# Shaping a nanobody against holo-[acyl-carrier-protein] synthase

The target is holo-[acyl-carrier-protein] synthase from Thermotogota, the enzyme that attaches a phosphopantetheine arm to acyl carrier protein.

Target sequence: MSKIGIDIVDMERLTPQMIDRIRMRVFSKSEIAEMEALKNPRRRIEYFAGRFAAKEAFFKALGIGIFNTVLDQVEVLADETGRPYLRVSEAVRSAYIGEYASCSVSISHDGSYAVAVVLLEK

Starting nanobody: QVQLQESGGGSVQPGGSLTLSCAASGYTKSILAMGWFRQAPGKENEGVAAINTRDGDTTYADSVKGRFTISRDNAKDTVYLRMNSLKPEDTAIYYCASVLGRTFTSDLADYWGQGTQVTVSS

Computed backbone of the complex, before any changes:
Amino acid sequence: MSKIGIDIVDMERLTPQMIDRIRMRVFSKSEIAEMEALKNPRRRIEYFAGRFAAKEAFFKALGIGIFNTVLDQVEVLADETGRPYLRVSEAVRSAYIGEYASCSVSISHDGSYAVAVVLLEK
Amino acid sequence: QVQLQESGGGSVQPGGSLTLSCAASGYTKSILAMGWFRQAPGKENEGVAAINTRDGDTTYADSVKGRFTISRDNAKDTVYLRMNSLKPEDTAIYYCASVLGRTFTSDLADYWGQGTQVTVSS
Repeated sequence: MSKIGIDIVDMERLTPQMIDRIRMRVFSKSEIAEMEALKNPRRRIEYFAGRFAAKEAFFKALGIGIFNTVLDQVEVLADETGRPYLRVSEAVRSAYIGEYASCSVSISHDGSYAVAVVLLEK
Repeated sequence: QVQLQESGGGSVQPGGSLTLSCAASGYTKSILAMGWFRQAPGKENEGVAAINTRDGDTTYADSVKGRFTISRDNAKDTVYLRMNSLKPEDTAIYYCASVLGRTFTSDLADYWGQGTQVTVSS
């Protein structure tokens, strides 16, 4: 049985100072490297908002409570064509994903909003 | 800038009730979730309850489910923690906090209140 999660982030609620303060708690080293490679400050905020929404959507799809999440262990990275994909730690895979064969993600931006959808399939 | 002000702490006997409140002021539109952490002597902070300021979703630690209720007064930017059936192990300093998104961990808290003592003893 497939599971789906969706989350939306209003980028107007994010400030560069807030992002700078918490980025090391939300993102892995690989994600930080991707974000910092973006030269445009607006693109960095879009990156943060989209990836944060994707991580929230992932845990929502699994029904995991907010006290038991490890955001930096669920990575949302760009493939060679620029498309986002999920990479999860072995700990997260063992604890929560189990029998699901694939984890898919899609991210979109419009206006001040970032939206992400996560699909878990067998 | 956000300031958080707790009130309502005190001493009660086991089985008693208390209601904590946390008023937010300042740039409160940046607050995505509010909730409570507690720290007992010699222990690390633990999440107690949280409420999403956008959709009203609530989450509770397993140790307080069924006994504590978090709620929000939309008009006053104030959250409440109604604590019933209090036990000696609920004795702690309770801190109000604001956090990013649905992930309510101390690592993601942006703003903290000063703390209010709750003591449960006969």

The site spans helical target residues, including R13, M18, R21, I22, R25, F48, F52, E56 and L71, and loop residues L14 and I64 to T69.

None of these nanobodies has been made or assayed, so all structures and outcomes are computed. Numbering runs sequentially along each chain. Each mutant is compared with the template, the best design so far. The starting nanobody has no reliably predicted pose.

## L100Q/F104H

What does L100Q/F104H do in the binder's CDR3 loop? It is predicted to be deleterious. Neither design has a dependable pose, so contacts cannot explain why. The starting design remains the template.

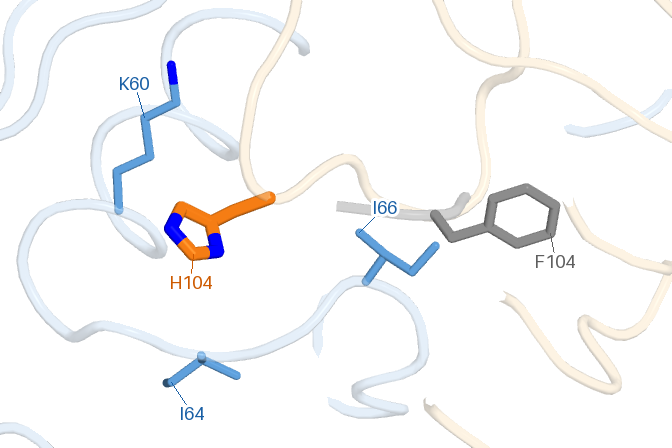
F104H near target K60, I64 and I66, with the old binder overlaid on the new pose (old side chain gray, new orange, target blue). Here and below, any dashes link polar atoms that lie close in one sampled model; the text goes by what most predictions agree on, which may be fewer bonds.

## D110L

How does D110L in CDR3 fare? Predicted affinity rises, and this mutant becomes the template. A credible pose emerges, with L110 resting against target M18 and R21 and its backbone hydrogen-bonding to R21. Leucine probably suits methionine and arginine's hydrocarbon stem better than a short, charged aspartate does.

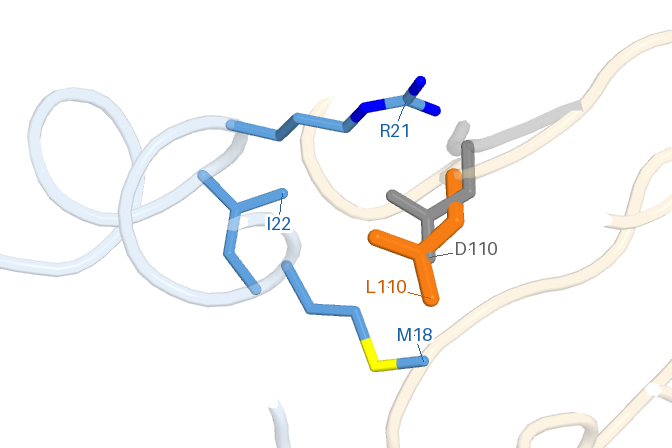
D110L beside target M18, R21 and I22.

## G101R/T105L

What follows from G101R/T105L in CDR3? The modelled interaction gets much weaker. In the template, G101 grazes target F52 and E56, while T105 lies against F67 and N68. The mutant cannot be placed reliably. Arginine may be too bulky, though either replacement could be responsible.

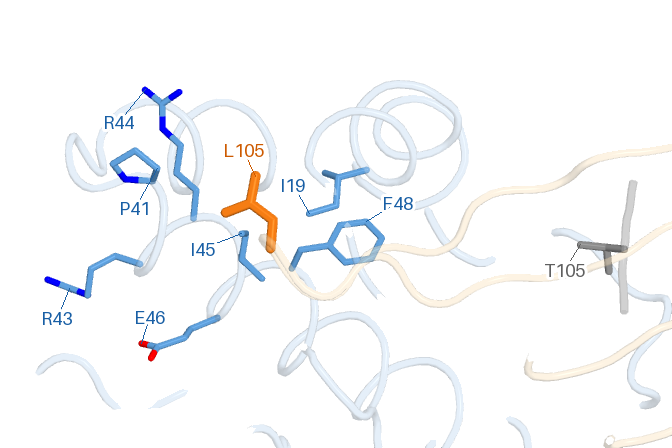
T105L overlaid on the template's pose, with target residues including R43, R44 and F48.

## K29Y

What happens with K29Y in CDR1? The replacement is predicted to be neutral and is not kept. Tyrosine preserves the backbone hydrogen bond to target R13, adds a hydrogen bond to D10, and packs against D10, E12 and R13. Binder Y27 and R54 also gain polar contacts. Why these additions bring no predicted benefit is unclear.

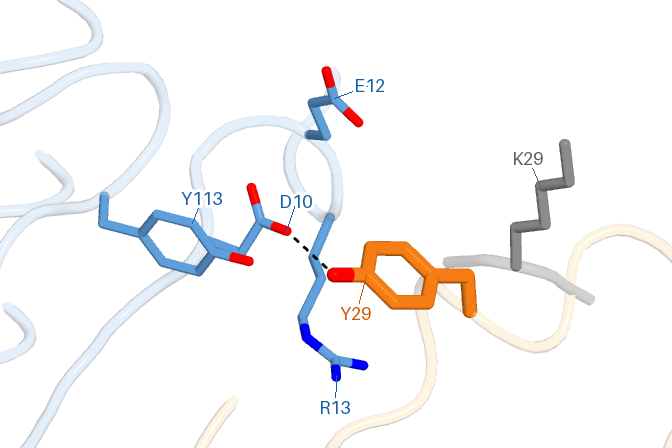
K29Y among target D10, E12, R13 and Y113.

## I31D/G101I

How does I31D/G101I compare with the template? It is expected to hurt. Binder I31 in CDR1 only brushes target R13, as G101 does F52 and E56, yet the pose becomes uncertain. Aspartate could in principle pair with R13, but crowding at position 101 may outweigh that.

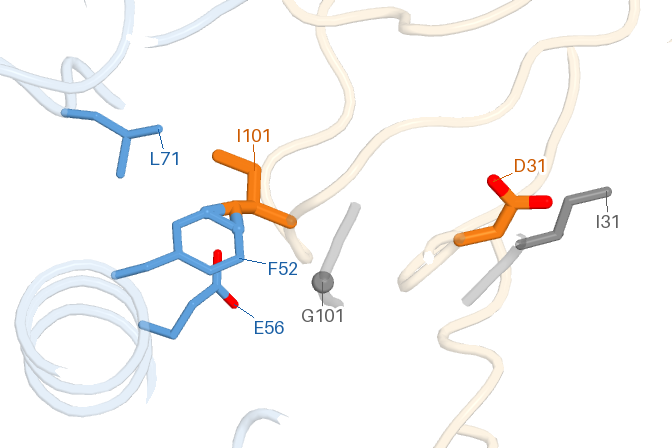
I31D/G101I, with target F52, E56 and L71.

## L108F/Y111L

What is the effect of L108F/Y111L in CDR3? Predicted affinity falls sharply. Beforehand, L108 leans on target L71 and Y111 skims M18 and R21; afterwards, no convincing pose remains. A rigid phenyl ring may fit poorly beside L71, although losing the tyrosine could also matter.

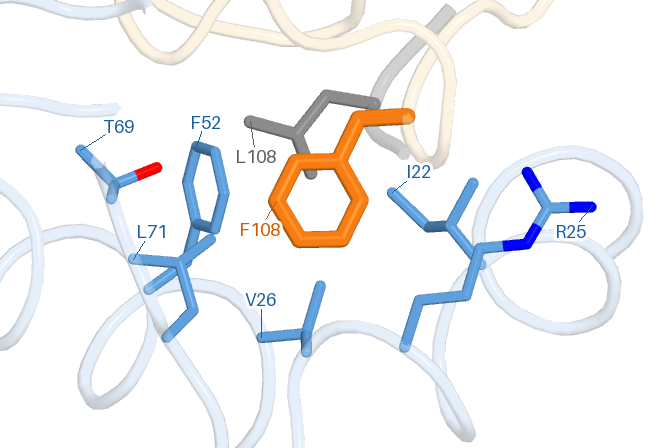
L108F near target I22, R25, V26 and L71.

## S30E/L100R

What comes of S30E/L100R, spanning CDR1 and CDR3? The pair is predicted to be very damaging. The template sets S30 against target M18, and L100 among L14, I22, F48 and F52. Burying charges on these nonpolar surfaces is probably costly, which would explain the mutant's unresolved pose.

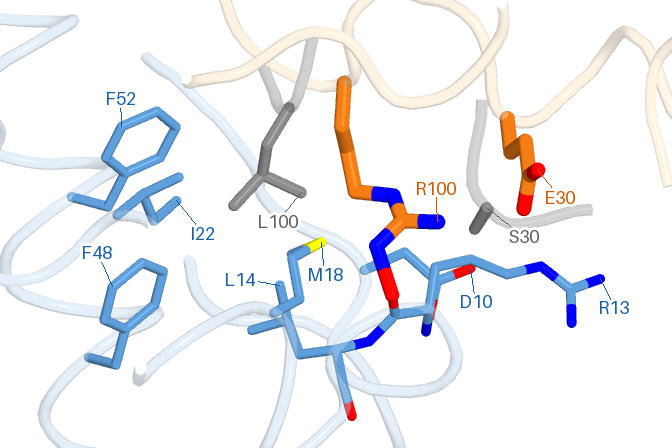
S30E/L100R, with target residues including L14, M18, I22, F48 and F52.

## L108D/L110A

How does the interface respond to L108D/L110A? The modelled interaction weakens greatly and loses its defined pose. The two leucines otherwise cover target L71, M18 and R21. Aspartate brings charge and alanine has less reach, so both plausibly sacrifice nonpolar packing.

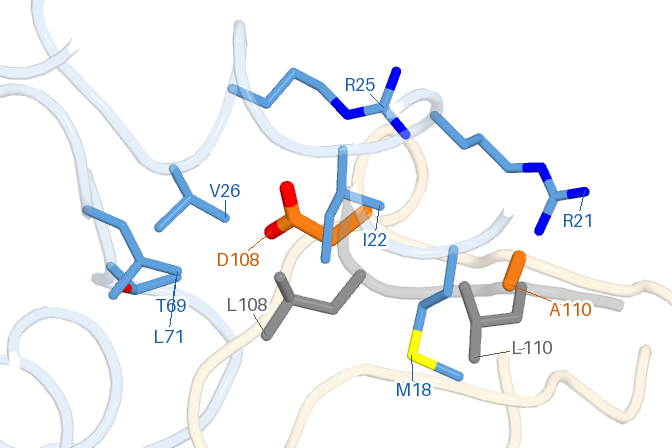
L108D/L110A near target M18, R21, R25 and L71.

## L110P/Y111W

What about L110P/Y111W? Predicted affinity falls, and the binder's placement becomes doubtful. Proline restricts the backbone and lacks an amide hydrogen, so it may disrupt L110's packing and hydrogen bond with target R21. The effect of enlarging the lightly engaged Y111 cannot be separated out.

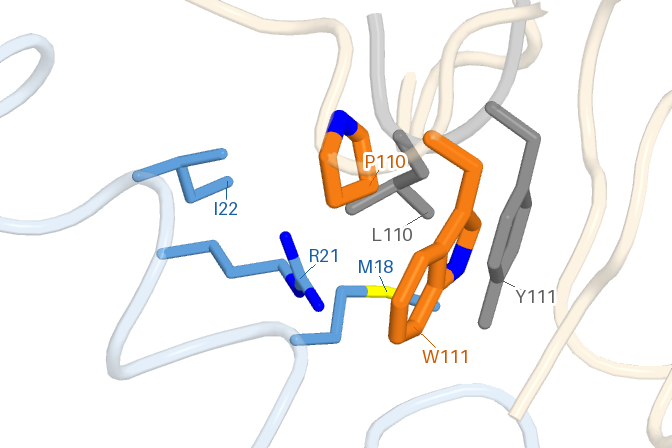
L110P/Y111W beside target M18, R21 and I22.

## R54Y/L108F

Where does R54Y/L108F lead? It is predicted to be deleterious, with no trustworthy pose. Binder R54 in CDR2 forms a salt bridge with target D10 but sits near the like-charged R13, so tyrosine removes both attraction and repulsion. Phenylalanine may again fit poorly by target L71.

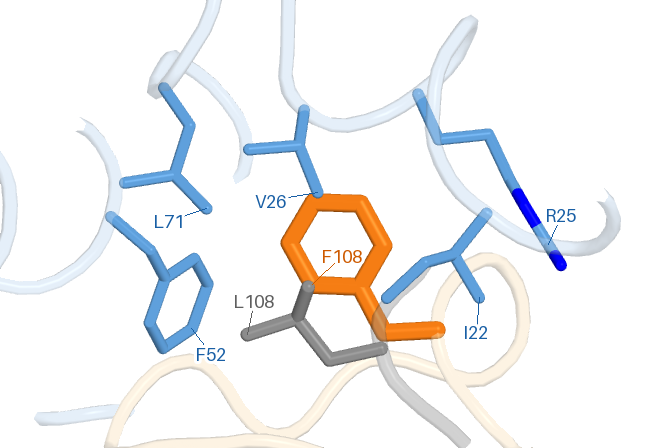
L108F among target I22, R25, V26, F52 and L71.

## G101N

What does G101N do alone? The modelled interaction gets weaker. Asparagine packs against target F52 and E56, which glycine hardly reaches, and hydrogen-bonds to D7, but binder S30 loses contact with target M18. A side chain here may displace neighbouring loops, consistent with the arginine and isoleucine mutants.

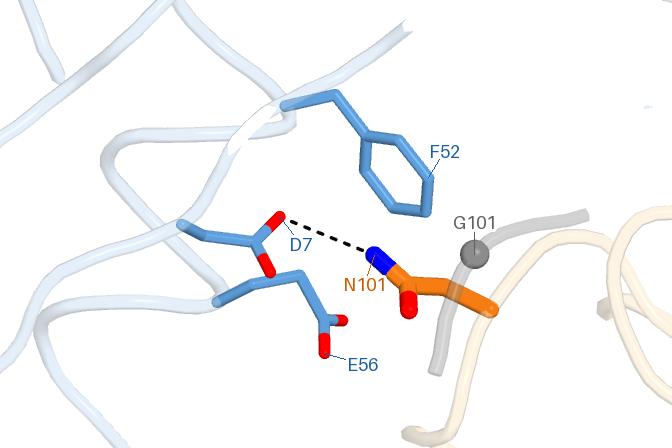
G101N with target D7, F52 and E56.

## T103K

How does T103K in CDR3 turn out? It is expected to hurt badly. T103 hydrogen-bonds to target E56 through both backbone and side chain, whereas the mutant has no settled pose. Despite its complementary charge, lysine is probably too long to reproduce that close arrangement.

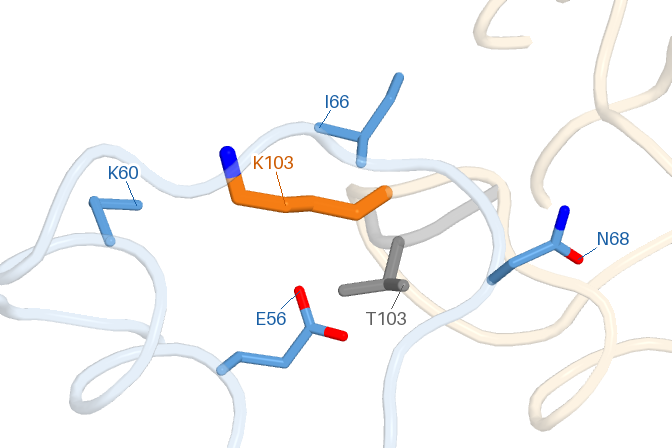
T103K near target E56, K60, I66 and N68.

## L108T/A109V

What results from L108T/A109V in CDR3? Predicted affinity rises greatly, and both replacements join D110L in the template. T108 retains the contact with target L71. Unlike A109, which has no lasting partner, V109 makes a backbone hydrogen bond to target R25. Binder S106 gains one too, and T59 reaches target F67. The β-branched side chains may favor a better-fitting loop shape, but neither can be credited alone.

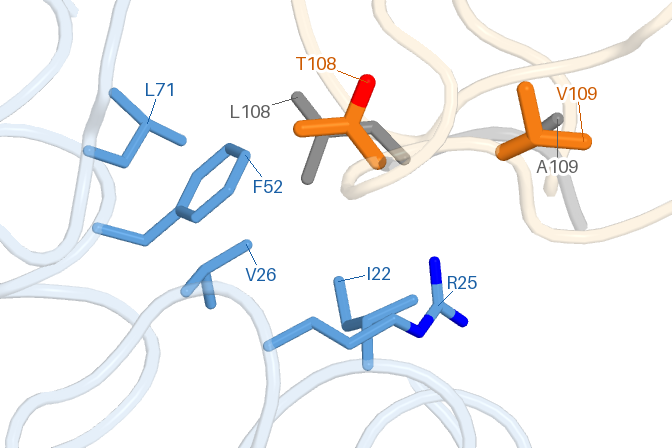
L108T/A109V beside target I22, R25, V26, F52 and L71.

## L100M/F104W

How does this template take L100M/F104W? The pair is predicted to be strongly deleterious. Methionine keeps leucine's contacts with target L14, I22 and F48 and adds F52. Tryptophan preserves phenylalanine's packing against target I66 and F67 and its backbone hydrogen bond with I66. These contacts do not account for the loss.

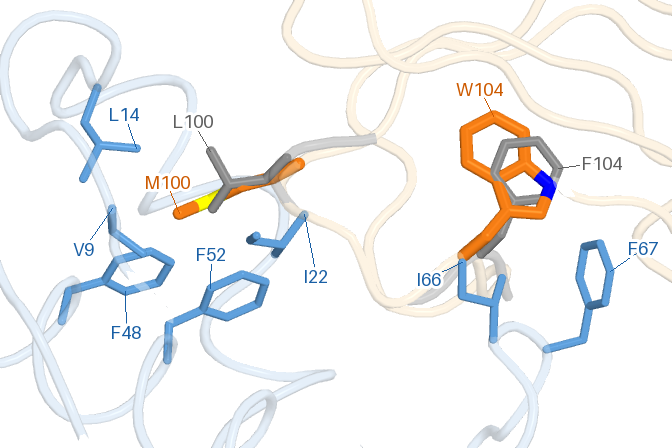
L100M/F104W near target L14, I22, F48, F52, I66 and F67.

## L100I/F104M

And L100I/F104M? Predicted affinity falls steeply. Isoleucine trades target L14 for F52, methionine maintains the contacts with I66 and F67, and binder T59 loses target F67. Side-chain shape seems to matter at one or both positions, beyond simple hydrophobicity.

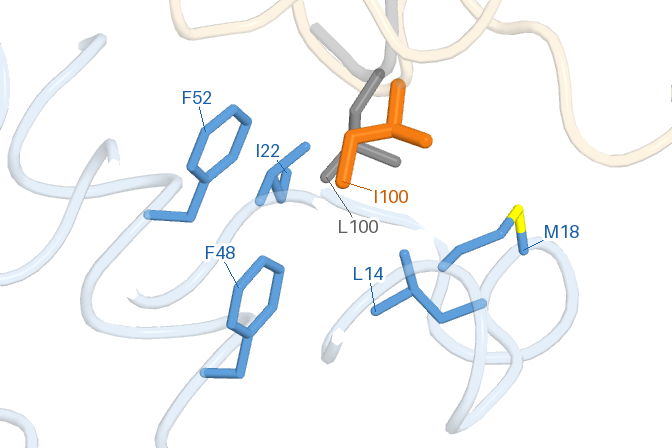
L100I among target L14, M18, I22, F48 and F52.

## G101M/F104Y

What does G101M/F104Y bring? The modelled interaction gets far weaker, leaving no clear pose. Methionine may crowd target F52 and E56 where glycine just fits, while tyrosine adds a hydroxyl near the nonpolar I66 and F67. Either could contribute.

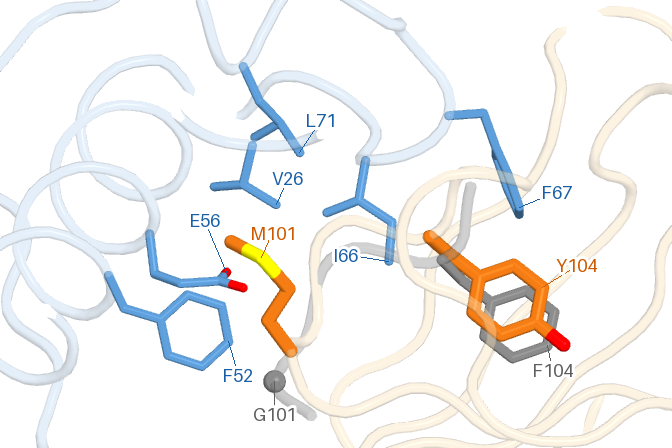
G101M/F104Y near target F52, E56, I66 and F67.

## L32Y/T103S

How does L32Y/T103S, in CDR1 and CDR3, perform? It is predicted to be highly advantageous and becomes the template. Y32 touches target R13 less than leucine does. S103 keeps threonine's hydrogen bonds to target E56 and T69, while its packing shifts from L71 to T69.

Binder R102 gains a salt bridge with target E56 and a hydrogen bond to the I64 backbone, and escapes the like-charged K60, although binder S106 loses its bond to target R25. The smaller serine may let R102 settle, but neither replacement is tried alone.

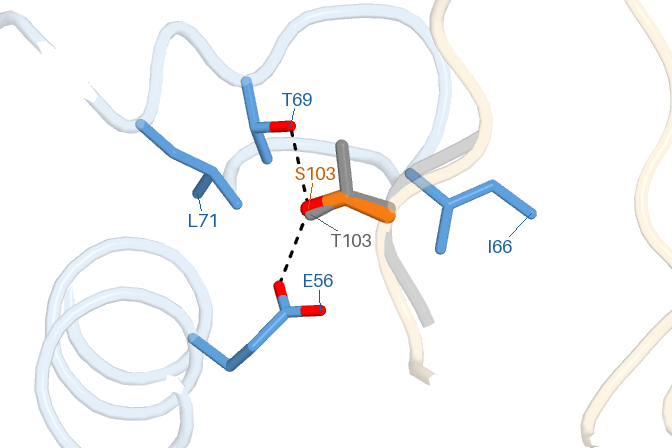
T103S with target E56, I66, T69 and L71.

## L32Y/T103S/L108T/A109V/D110L

The best design overall carries these replacements, with a confidently modelled interface and far higher predicted affinity than the start.

Final sequence: QVQLQESGGGSVQPGGSLTLSCAASGYTKSIYAMGWFRQAPGKENEGVAAINTRDGDTTYADSVKGRFTISRDNAKDTVYLRMNSLKPEDTAIYYCASVLGRSFTSDTVLYWGQGTQVTVSS

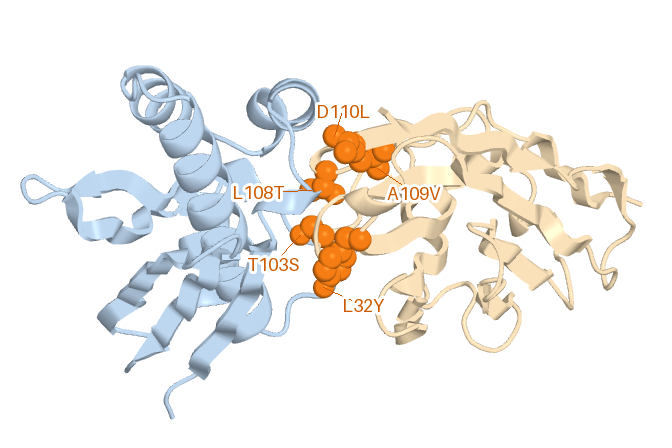
The final complex, with the target pale blue, the binder pale orange and replaced side chains as orange spheres.

The predictions favor an interface carried by CDR3, supported by CDR1 backbone hydrogen bonds to target R13. Leucine at binder position 100 fills the hydrophobic patch around target I22 and F48, phenylalanine at 104 meets I66 and F67, and leucine at 110 covers M18 and R21. Target E56 suits arginine at 102 and a small hydroxyl side chain at 103. Threonine and valine at 108 and 109 together suit the surface by target L71 and R25.

The predictions disfavor a side chain at binder position 101, lysine at 103 and aspartate at 110. Paired replacements also caution, less directly, against altering L100 or F104 and against phenylalanine or aspartate at 108. Preserving the loop's fit appears more valuable than simply adding contacts.